# Designing an antibody Fv against a Streptomyces WYL domain-containing protein

Target sequence: MSVTVRLPENGLALARRILGTRIHDVSDAVNGSCTVVVRYPDIESVRQLLQFGDHIEVLTPETARKRISQLARDLVERHSTPAS

Starting Fv, with heavy (HC) and light (LC) chains each numbered sequentially: VH: QVQLTESGPGLVAPSQSLSITCTVSGFSLTSHYVHWVRQPPGKGLEWLVVIKSDSEKGYNSALKSRLSISKDNSKSQVFLKMNSLQTDDTAMYYCARGPVMEYWGQGTTLTVSS VL: DIELTQSPATLSVTPGDSVSLSCRASQSVDKALHWYQQKSHESPRLLIKYVNLLESGIPSRFSGSGSGTDFTLSINSVETEDFGMYFCQQNMDEPYTFGGGTKLEIK

In silico complex, binder last:
Amino acid sequence: MSVTVRLPENGLALARRILGTRIHDVSDAVNGSCTVVVRYPDIESVRQLLQFGDHIEVLTPETARKRISQLARDLVERHSTPAS
Amino acid sequence: QVQLTESGPGLVAPSQSLSITCTVSGFSLTSHYVHWVRQPPGKGLEWLVVIKSDSEKGYNSALKSRLSISKDNSKSQVFLKMNSLQTDDTAMYYCARGPVMEYWGQGTTLTVSS
Amino acid sequence: DIELTQSPATLSVTPGDSVSLSCRASQSVDKALHWYQQKSHESPRLLIKYVNLLESGIPSRFSGSGSGTDFTLSINSVETEDFGMYFCQQNMDEPYTFGGGTKLEIK
Repeated sequence: MSVTVRLPENGLALARRILGTRIHDVSDAVNGSCTVVVRYPDIESVRQLLQFGDHIEVLTPETARKRISQLARDLVERHSTPAS
Repeated sequence: QVQLTESGPGLVAPSQSLSITCTVSGFSLTSHYVHWVRQPPGKGLEWLVVIKSDSEKGYNSALKSRLSISKDNSKSQVFLKMNSLQTDDTAMYYCARGPVMEYWGQGTTLTVSS
Repeated sequence: DIELTQSPATLSVTPGDSVSLSCRASQSVDKALHWYQQKSHESPRLLIKYVNLLESGIPSRFSGSGSGTDFTLSINSVETEDFGMYFCQQNMDEPYTFGGGTKLEIK
């Protein structure tokens, strides 16, 4: 599945190291941001994008946007209580 | 600087095959998609085919049986072939870099006529 | 195949007018909708990608909106250089179809 993300130009070098051959296209930067096409085998694999914190936005598809949002909410819930 | 340049035969007889080449510079074919798009005189744009970074391909549904695409990454060239040409295949043929077509060639005209 | 229907087919305006061009998809394309301009005897030029992201060098009088099936390209205060053809395109699913185009012409 193809996932299109927006990320800052200054994060592109790191994105290339993390994502590697999953990167299938990189736009020229506009106003300090690039769009990047990333290929994943399935929807669950998009969790790799969480490594970028709030420096990445999934543009398409909506299913990937929703999955990232849900994963973030789950992490917030998990870490809202003291460790046992 | 990114450039794409189409080269083709110009004039072809009906029932023959089209072979056109897109020569690219300023980027690697292993990092970007290349599309072919045509435009008949006075008409709109028709997407034909894409070859992707990993050489995966996608085709116009109506034309799939007549189209083939390939590339040579080391020569920075993309090749389009279209079989069984008819006069309504007369058009300007463009190559463009994408998945969103940020860069376009100047186009090459194909005329299909006896 | 995802069909893109552009309207109107022709839009006649005076420089200084503000206009909106419509693109409607036969099924959802999420935000995978892009706009191109083509002037006479020129190659198409990408204006806006992913609904509302302006390409480098595109004047800010151009803007895009929409999602799903209904999309709009807006030009605030049309200038003489803006006359030409406008095409939408989707890359959600193959084939990556274009709309039929809207001709923006001087009144």

All structures and binding effects described here are computed, and none has been measured.

## Mutant 1

**Problem.** LC D30, in CDR-L1, hydrogen-bonds to the backbone of target E62. What does LC D30Y do?

Solution. Predicted binding is sharply reduced, and no reliable pose emerges. A bulky ring probably cannot reproduce the short aspartate's backbone bond. The starting design remains the running best.

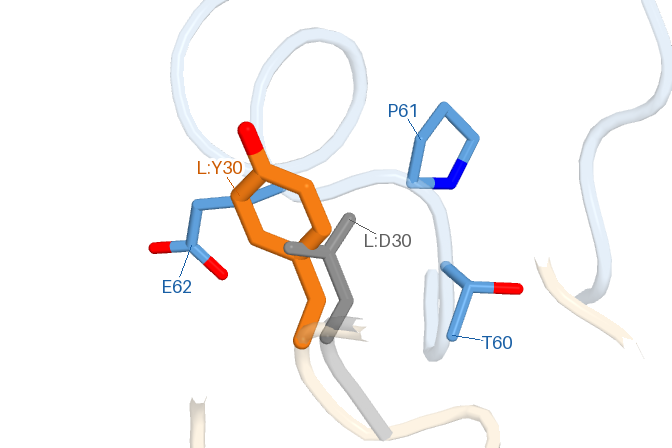
LC D30Y near target T60, P61 and E62, with the old side chain gray, the new one orange and target residues blue. Only one of the repeated predictions is pictured each time, with dashes for its possible hydrogen bonds; a bond that most other predictions lack is treated as absent in the text.

## Mutant 2

Problem. HC E56, in CDR-H2, forms a salt bridge with target R39. How does HC E56D compare?

Solution. Predicted binding is essentially unchanged, and E56 stays. The shorter aspartate only grazes target R39, suggesting that a close salt bridge adds little here.

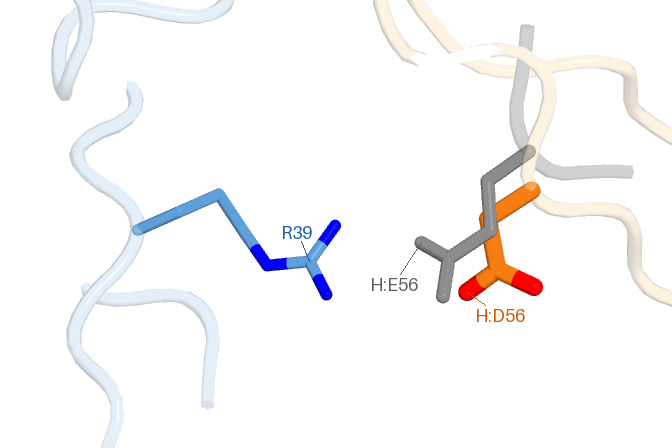
HC E56D beside target R39.

## Mutant 3

Problem. HC G98 grazes target D25, and HC Y103 packs against and hydrogen-bonds to target D28. LC D30 bonds to the target E62 backbone, while LC S56 brushes target V30. What follows from HC G98Q, HC Y103F, LC D30E and LC S56T?

Solution. The mutant scores far below the running best and has no dependable pose. Phenylalanine lacks the hydroxyl for bonding to target D28, and glutamine may crowd CDR-H3, but no substitution can be blamed individually.

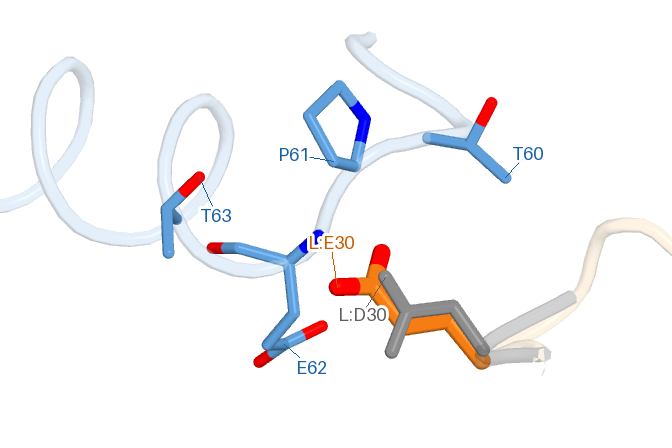
LC D30E overlaid on the earlier pose, near target T60, P61, E62 and T63.

## Mutant 4

Problem. HC Y33 packs on target H24, LC A32 skims target T60, LC Y50 rests on target T4, T35 and L59, and LC L53 lies against target R6. Where do HC Y33S, LC A32I, LC Y50F and LC L53A take the design?

Solution. Predicted affinity decreases steeply, and the binder cannot be placed with confidence. Shrinking HC Y33 and LC L53 plausibly removes packing surface, though the other substitutions may contribute.

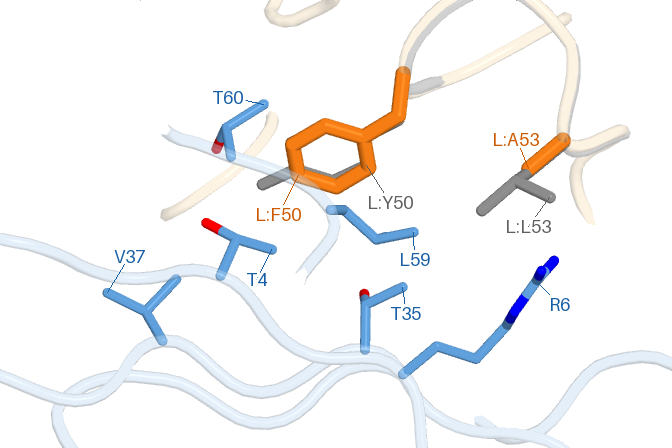
LC Y50F and LC L53A overlaid on the earlier pose, near target T4, R6, T35 and L59.

## Mutant 5

Problem. HC S53 packs on target H24 and bonds to its backbone, and HC G98 grazes target D25. LC Y50 covers target T4, T35 and L59, while LC L54 brushes target V30. How do HC S53P, HC G98L, LC Y50H and LC L54V fare together?

Solution. The mutant ranks far lower, with its pose unresolved. Adding proline and replacing glycine could distort the heavy-chain loops, and histidine offers less packing surface than tyrosine. These effects cannot be separated.

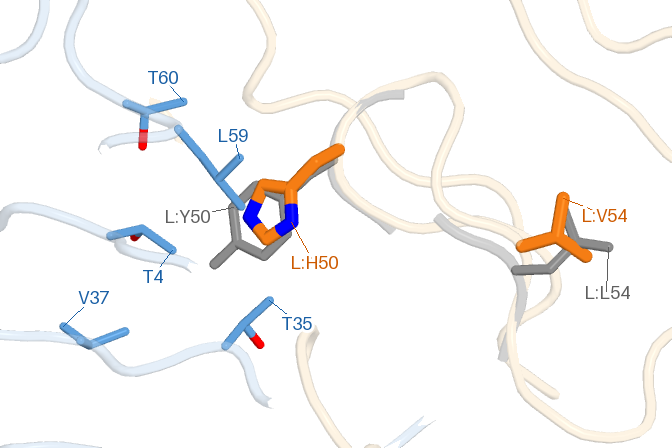
LC Y50H and LC L54V overlaid on the earlier pose, near target T4, T35 and L59.

## Mutant 6

Problem. HC Y103, at the end of CDR-H3, packs against and hydrogen-bonds to target D28. What is the effect of HC Y103H alone?

Solution. Predicted binding is improved, and this mutant becomes the running best. Histidine keeps both interactions with target D28. HC Y33 gains a hydrogen bond to target H24, and HC P99 now packs on target V26 and S27. The smaller polar ring may let the loop settle closer while still satisfying the carboxylate.

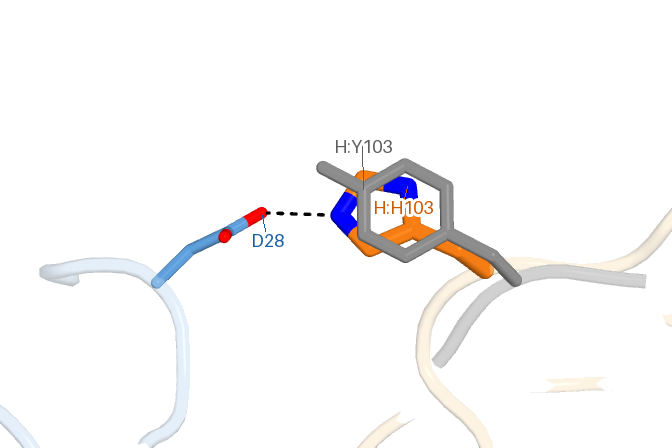
HC Y103H beside target D28.

## Mutant 7

Problem. LC K31, in CDR-L1, lightly touches target L59 and T60. Does LC K31R alter the ranking?

Solution. It scores level with the running best and is not kept. Arginine makes the same glancing contacts, and neither target residue offers a charged partner.

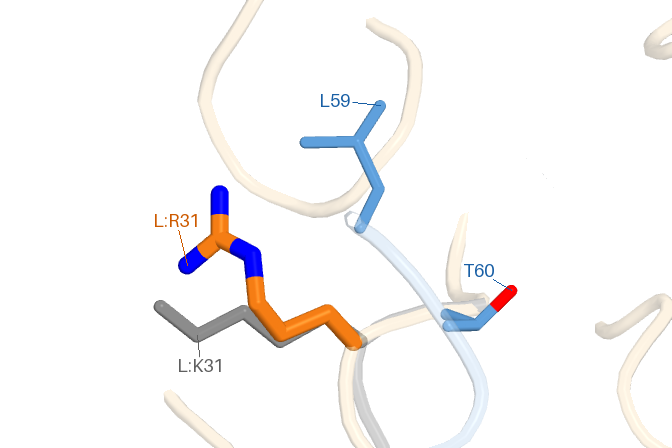
LC K31R near target L59 and T60.

## Mutant 8

Problem. HC S53 packs on target H24 and bonds to its backbone. HC E102 packs on target S27 and bonds to the target D28 backbone, despite their like charges. LC Y50 bonds to target T4 and covers T4, T35, L59 and T60, while LC E55 grazes target V30. What comes of HC S53G, HC E102D, LC Y50S and LC E55K?

Solution. Predicted binding is greatly reduced, leaving no trustworthy pose. Losing the broad LC Y50 ring is a plausible cause, although this mutant does not isolate it.

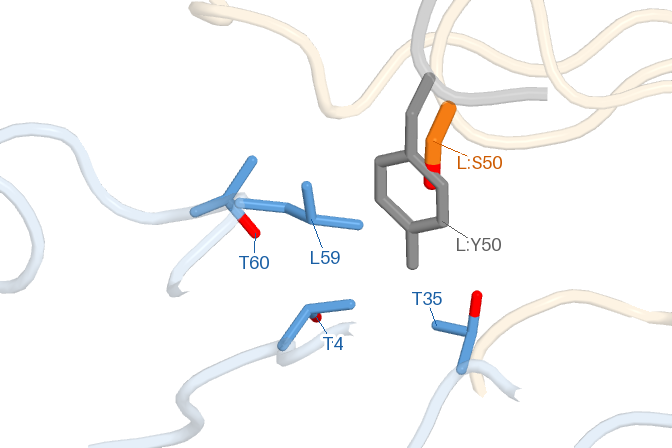
LC Y50S near target T4, T35, L59 and T60.

## Mutant 9

Problem. HC Y33 packs on target H24 and D25, bonding to H24 and, through its own backbone, to D25. LC L53 packs on target R6, LC L54 brushes target V30, and LC S56 brushes target A29 and V30. How does a mutant with HC Y33I, LC L53K, LC L54M and LC S56D rank?

Solution. It ranks far lower, and its placement is uncertain. Isoleucine has no hydrogen-bonding side chain, and lysine would put a positive charge near target R6. Either could matter, as could the remaining substitutions.

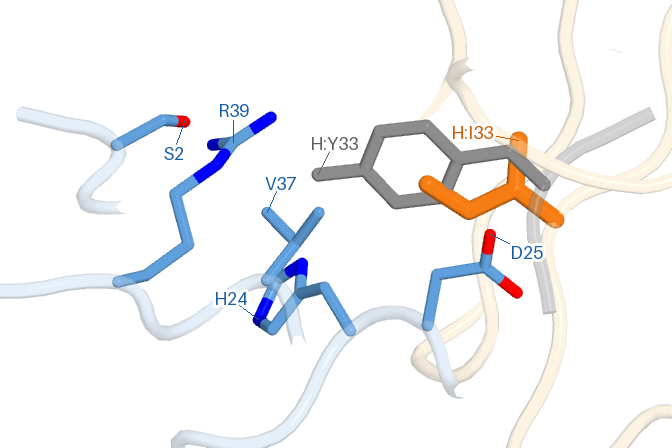
HC Y33I near target H24, D25, V37 and R39.

## Mutant 10

Problem. HC G98, in CDR-H3, makes only faint contact with target D25. What happens with HC G98A?

Solution. Predicted affinity decreases, so glycine stays. Alanine still grazes target D25, but HC Y33 loses its backbone bond to that residue and HC P99 leaves target V37. Glycine probably permits a loop shape that even a methyl group disturbs, consistent with the mutants carrying glutamine or leucine here.

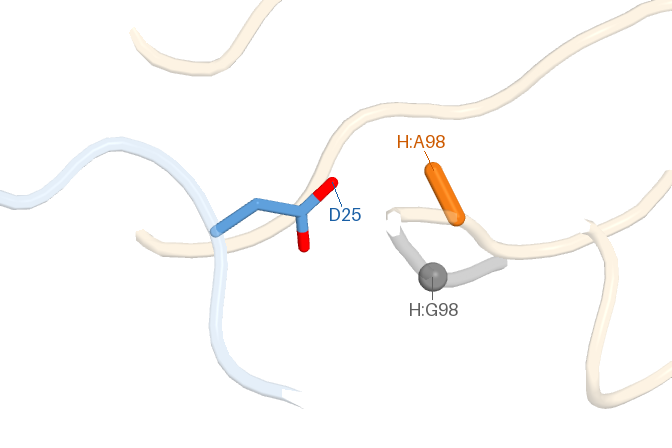
HC G98A beside target D25.

## Mutant 11

Problem. HC S53, in CDR-H2, lies against target H24 and bonds to its backbone. What does HC S53Y do?

Solution. The mutant scores far below the running best, without a credible pose. The likeliest explanation is too little room for an aromatic ring beside target H24.

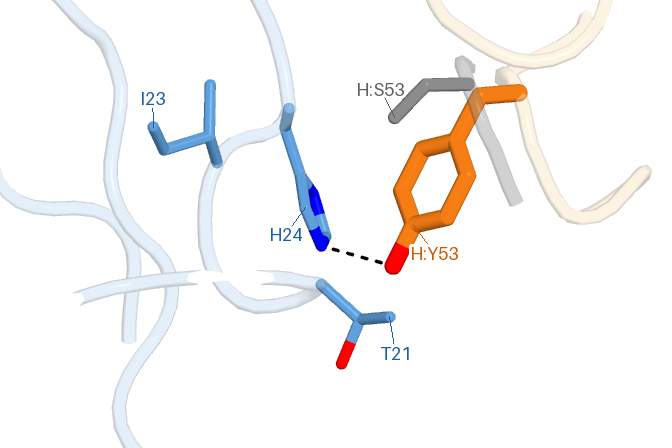
HC S53Y near target T21, I23 and H24.

## Mutant 12

Problem. HC P99, in CDR-H3, packs on target D25, V26, S27 and V37. How does HC P99Y compare?

Solution. Predicted affinity increases, and the running best now carries HC P99Y and HC Y103H. Tyrosine packs on target D25 and V37 and adds a backbone hydrogen bond to D25. Unlike proline, it has an amide hydrogen to donate, which may explain the gain. LC K49 also gains bonding and packing with target T35, although HC Y33 loses its bond to target H24 and its packing on target D25.

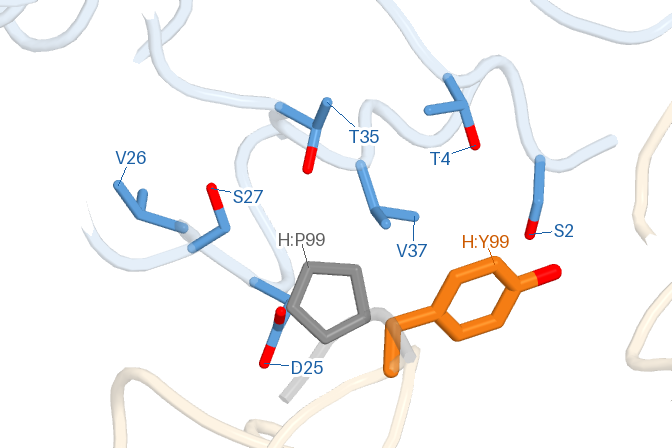
HC P99Y among target D25, V26, S27, T35 and V37.

## Mutant 13

Problem. HC S53 still packs on target H24 and bonds to its backbone. What is the effect of HC S53V?

Solution. Predicted binding is about the same, and the running best stands. Valine keeps the packing but loses the bond, while HC Y33 trades its backbone bond to target D25 for a bond to target H24. Packing also lapses between HC D54 and target H24, and between HC H103 and target D28. Compact size seems to matter more at HC 53 than a hydroxyl does.

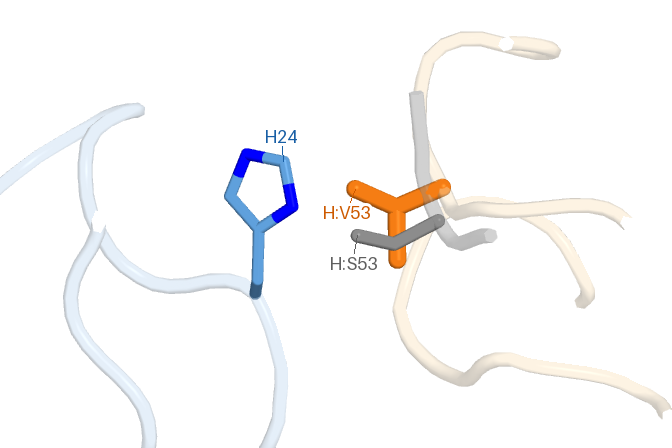
HC S53V beside target H24.

## Mutant 14

Problem. LC S56, in CDR-L2, skims target A29 and V30. Where does LC S56R rank?

Solution. It ranks alongside the running best and is not carried forward. Arginine reaches the target A29 backbone with a hydrogen bond, whose benefit may be offset by immobilizing a long, flexible side chain.

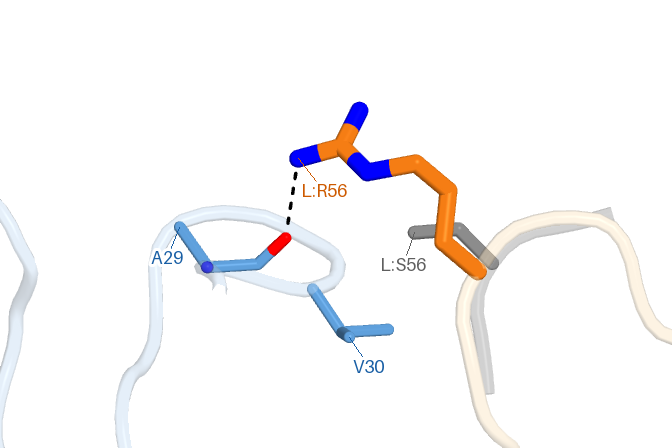
LC S56R near target A29 and V30.

## Mutant 15

Problem. HC S53 packs on target H24 and bonds to its backbone, and LC K31 grazes target L59 and T60. LC V51 and LC M92 make no lasting target contact. What results from HC S53V, LC K31R, LC V51I and LC M92H?

Solution. The mutant scores above the running best, and all four substitutions are kept. HC V53 packs on target H24 and LC R31 on target L59, while LC I51 and LC H92 stay clear of the target. New hydrogen bonds join HC H32 to target D25, HC Y33 to target H24, and LC D30 to target T60. HC H32 loses its bond to the target V26 backbone, HC Y33 its backbone bond to target D25, and HC D54 its packing on target H24.

HC S53V and LC K31R were each neutral alone, so the gain may reflect combined effects or indirect loop adjustments. No single substitution earns the credit.

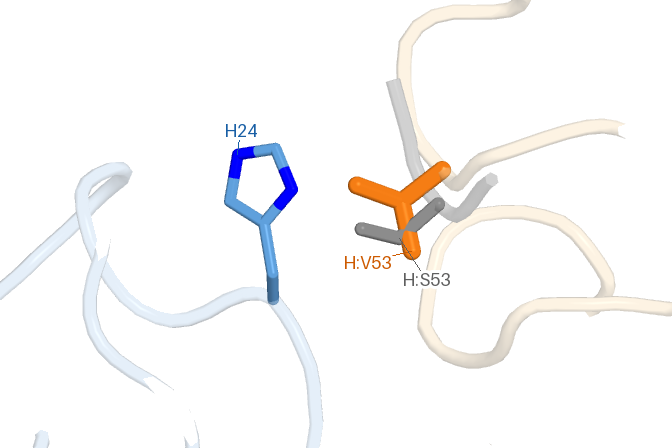
HC S53V beside target H24.

## What this target wants from a binder

Mutant 15 is the overall best, with a confidently modelled interface and predicted binding far above the start. It carries HC S53V, P99Y and Y103H, with LC K31R, V51I and M92H.

Final design: VH: QVQLTESGPGLVAPSQSLSITCTVSGFSLTSHYVHWVRQPPGKGLEWLVVIKVDSEKGYNSALKSRLSISKDNSKSQVFLKMNSLQTDDTAMYYCARGYVMEHWGQGTTLTVSS VL: DIELTQSPATLSVTPGDSVSLSCRASQSVDRALHWYQQKSHESPRLLIKYINLLESGIPSRFSGSGSGTDFTLSINSVETEDFGMYFCQQNHDEPYTFGGGTKLEIK

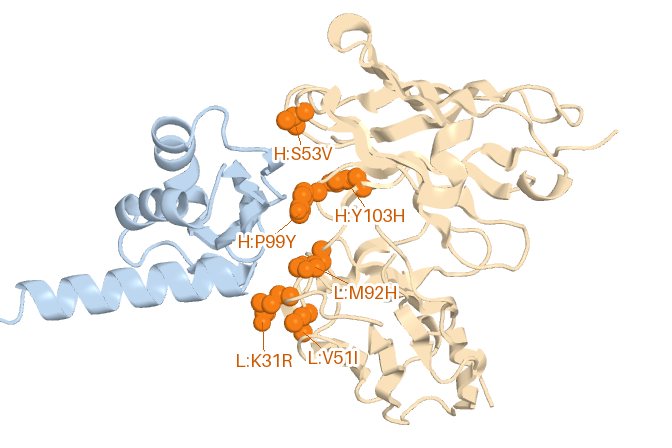
The final complex, with the target pale blue, the binder pale orange and side chains that differ from the start as orange spheres.

The predictions favor a heavy chain fitted along target H24 to D28. Tyrosine at HC 99 packs on target D25 and V37 while bonding through its backbone, and glycine is preferred just before it. Histidine at HC 103 bonds to target D28, which also forms a salt bridge with HC R97. Target H24 is met by HC Y33 and a compact serine or valine at HC 53.

On the light chain, the modelled interface rests on the LC Y50 ring over target T4, T35, L59 and T60, on LC K49 bonding to target S27 and T35, and on the short, polar LC D30 near target T60 to E62.

The predictions disfavor tyrosine at LC 30 or HC 53, and even alanine at HC 98. Replacing HC Y33 or LC Y50 looks risky, though both were changed only alongside other residues. Shortening the acid at HC 56 or reaching the target A29 backbone from LC 56 makes little predicted difference.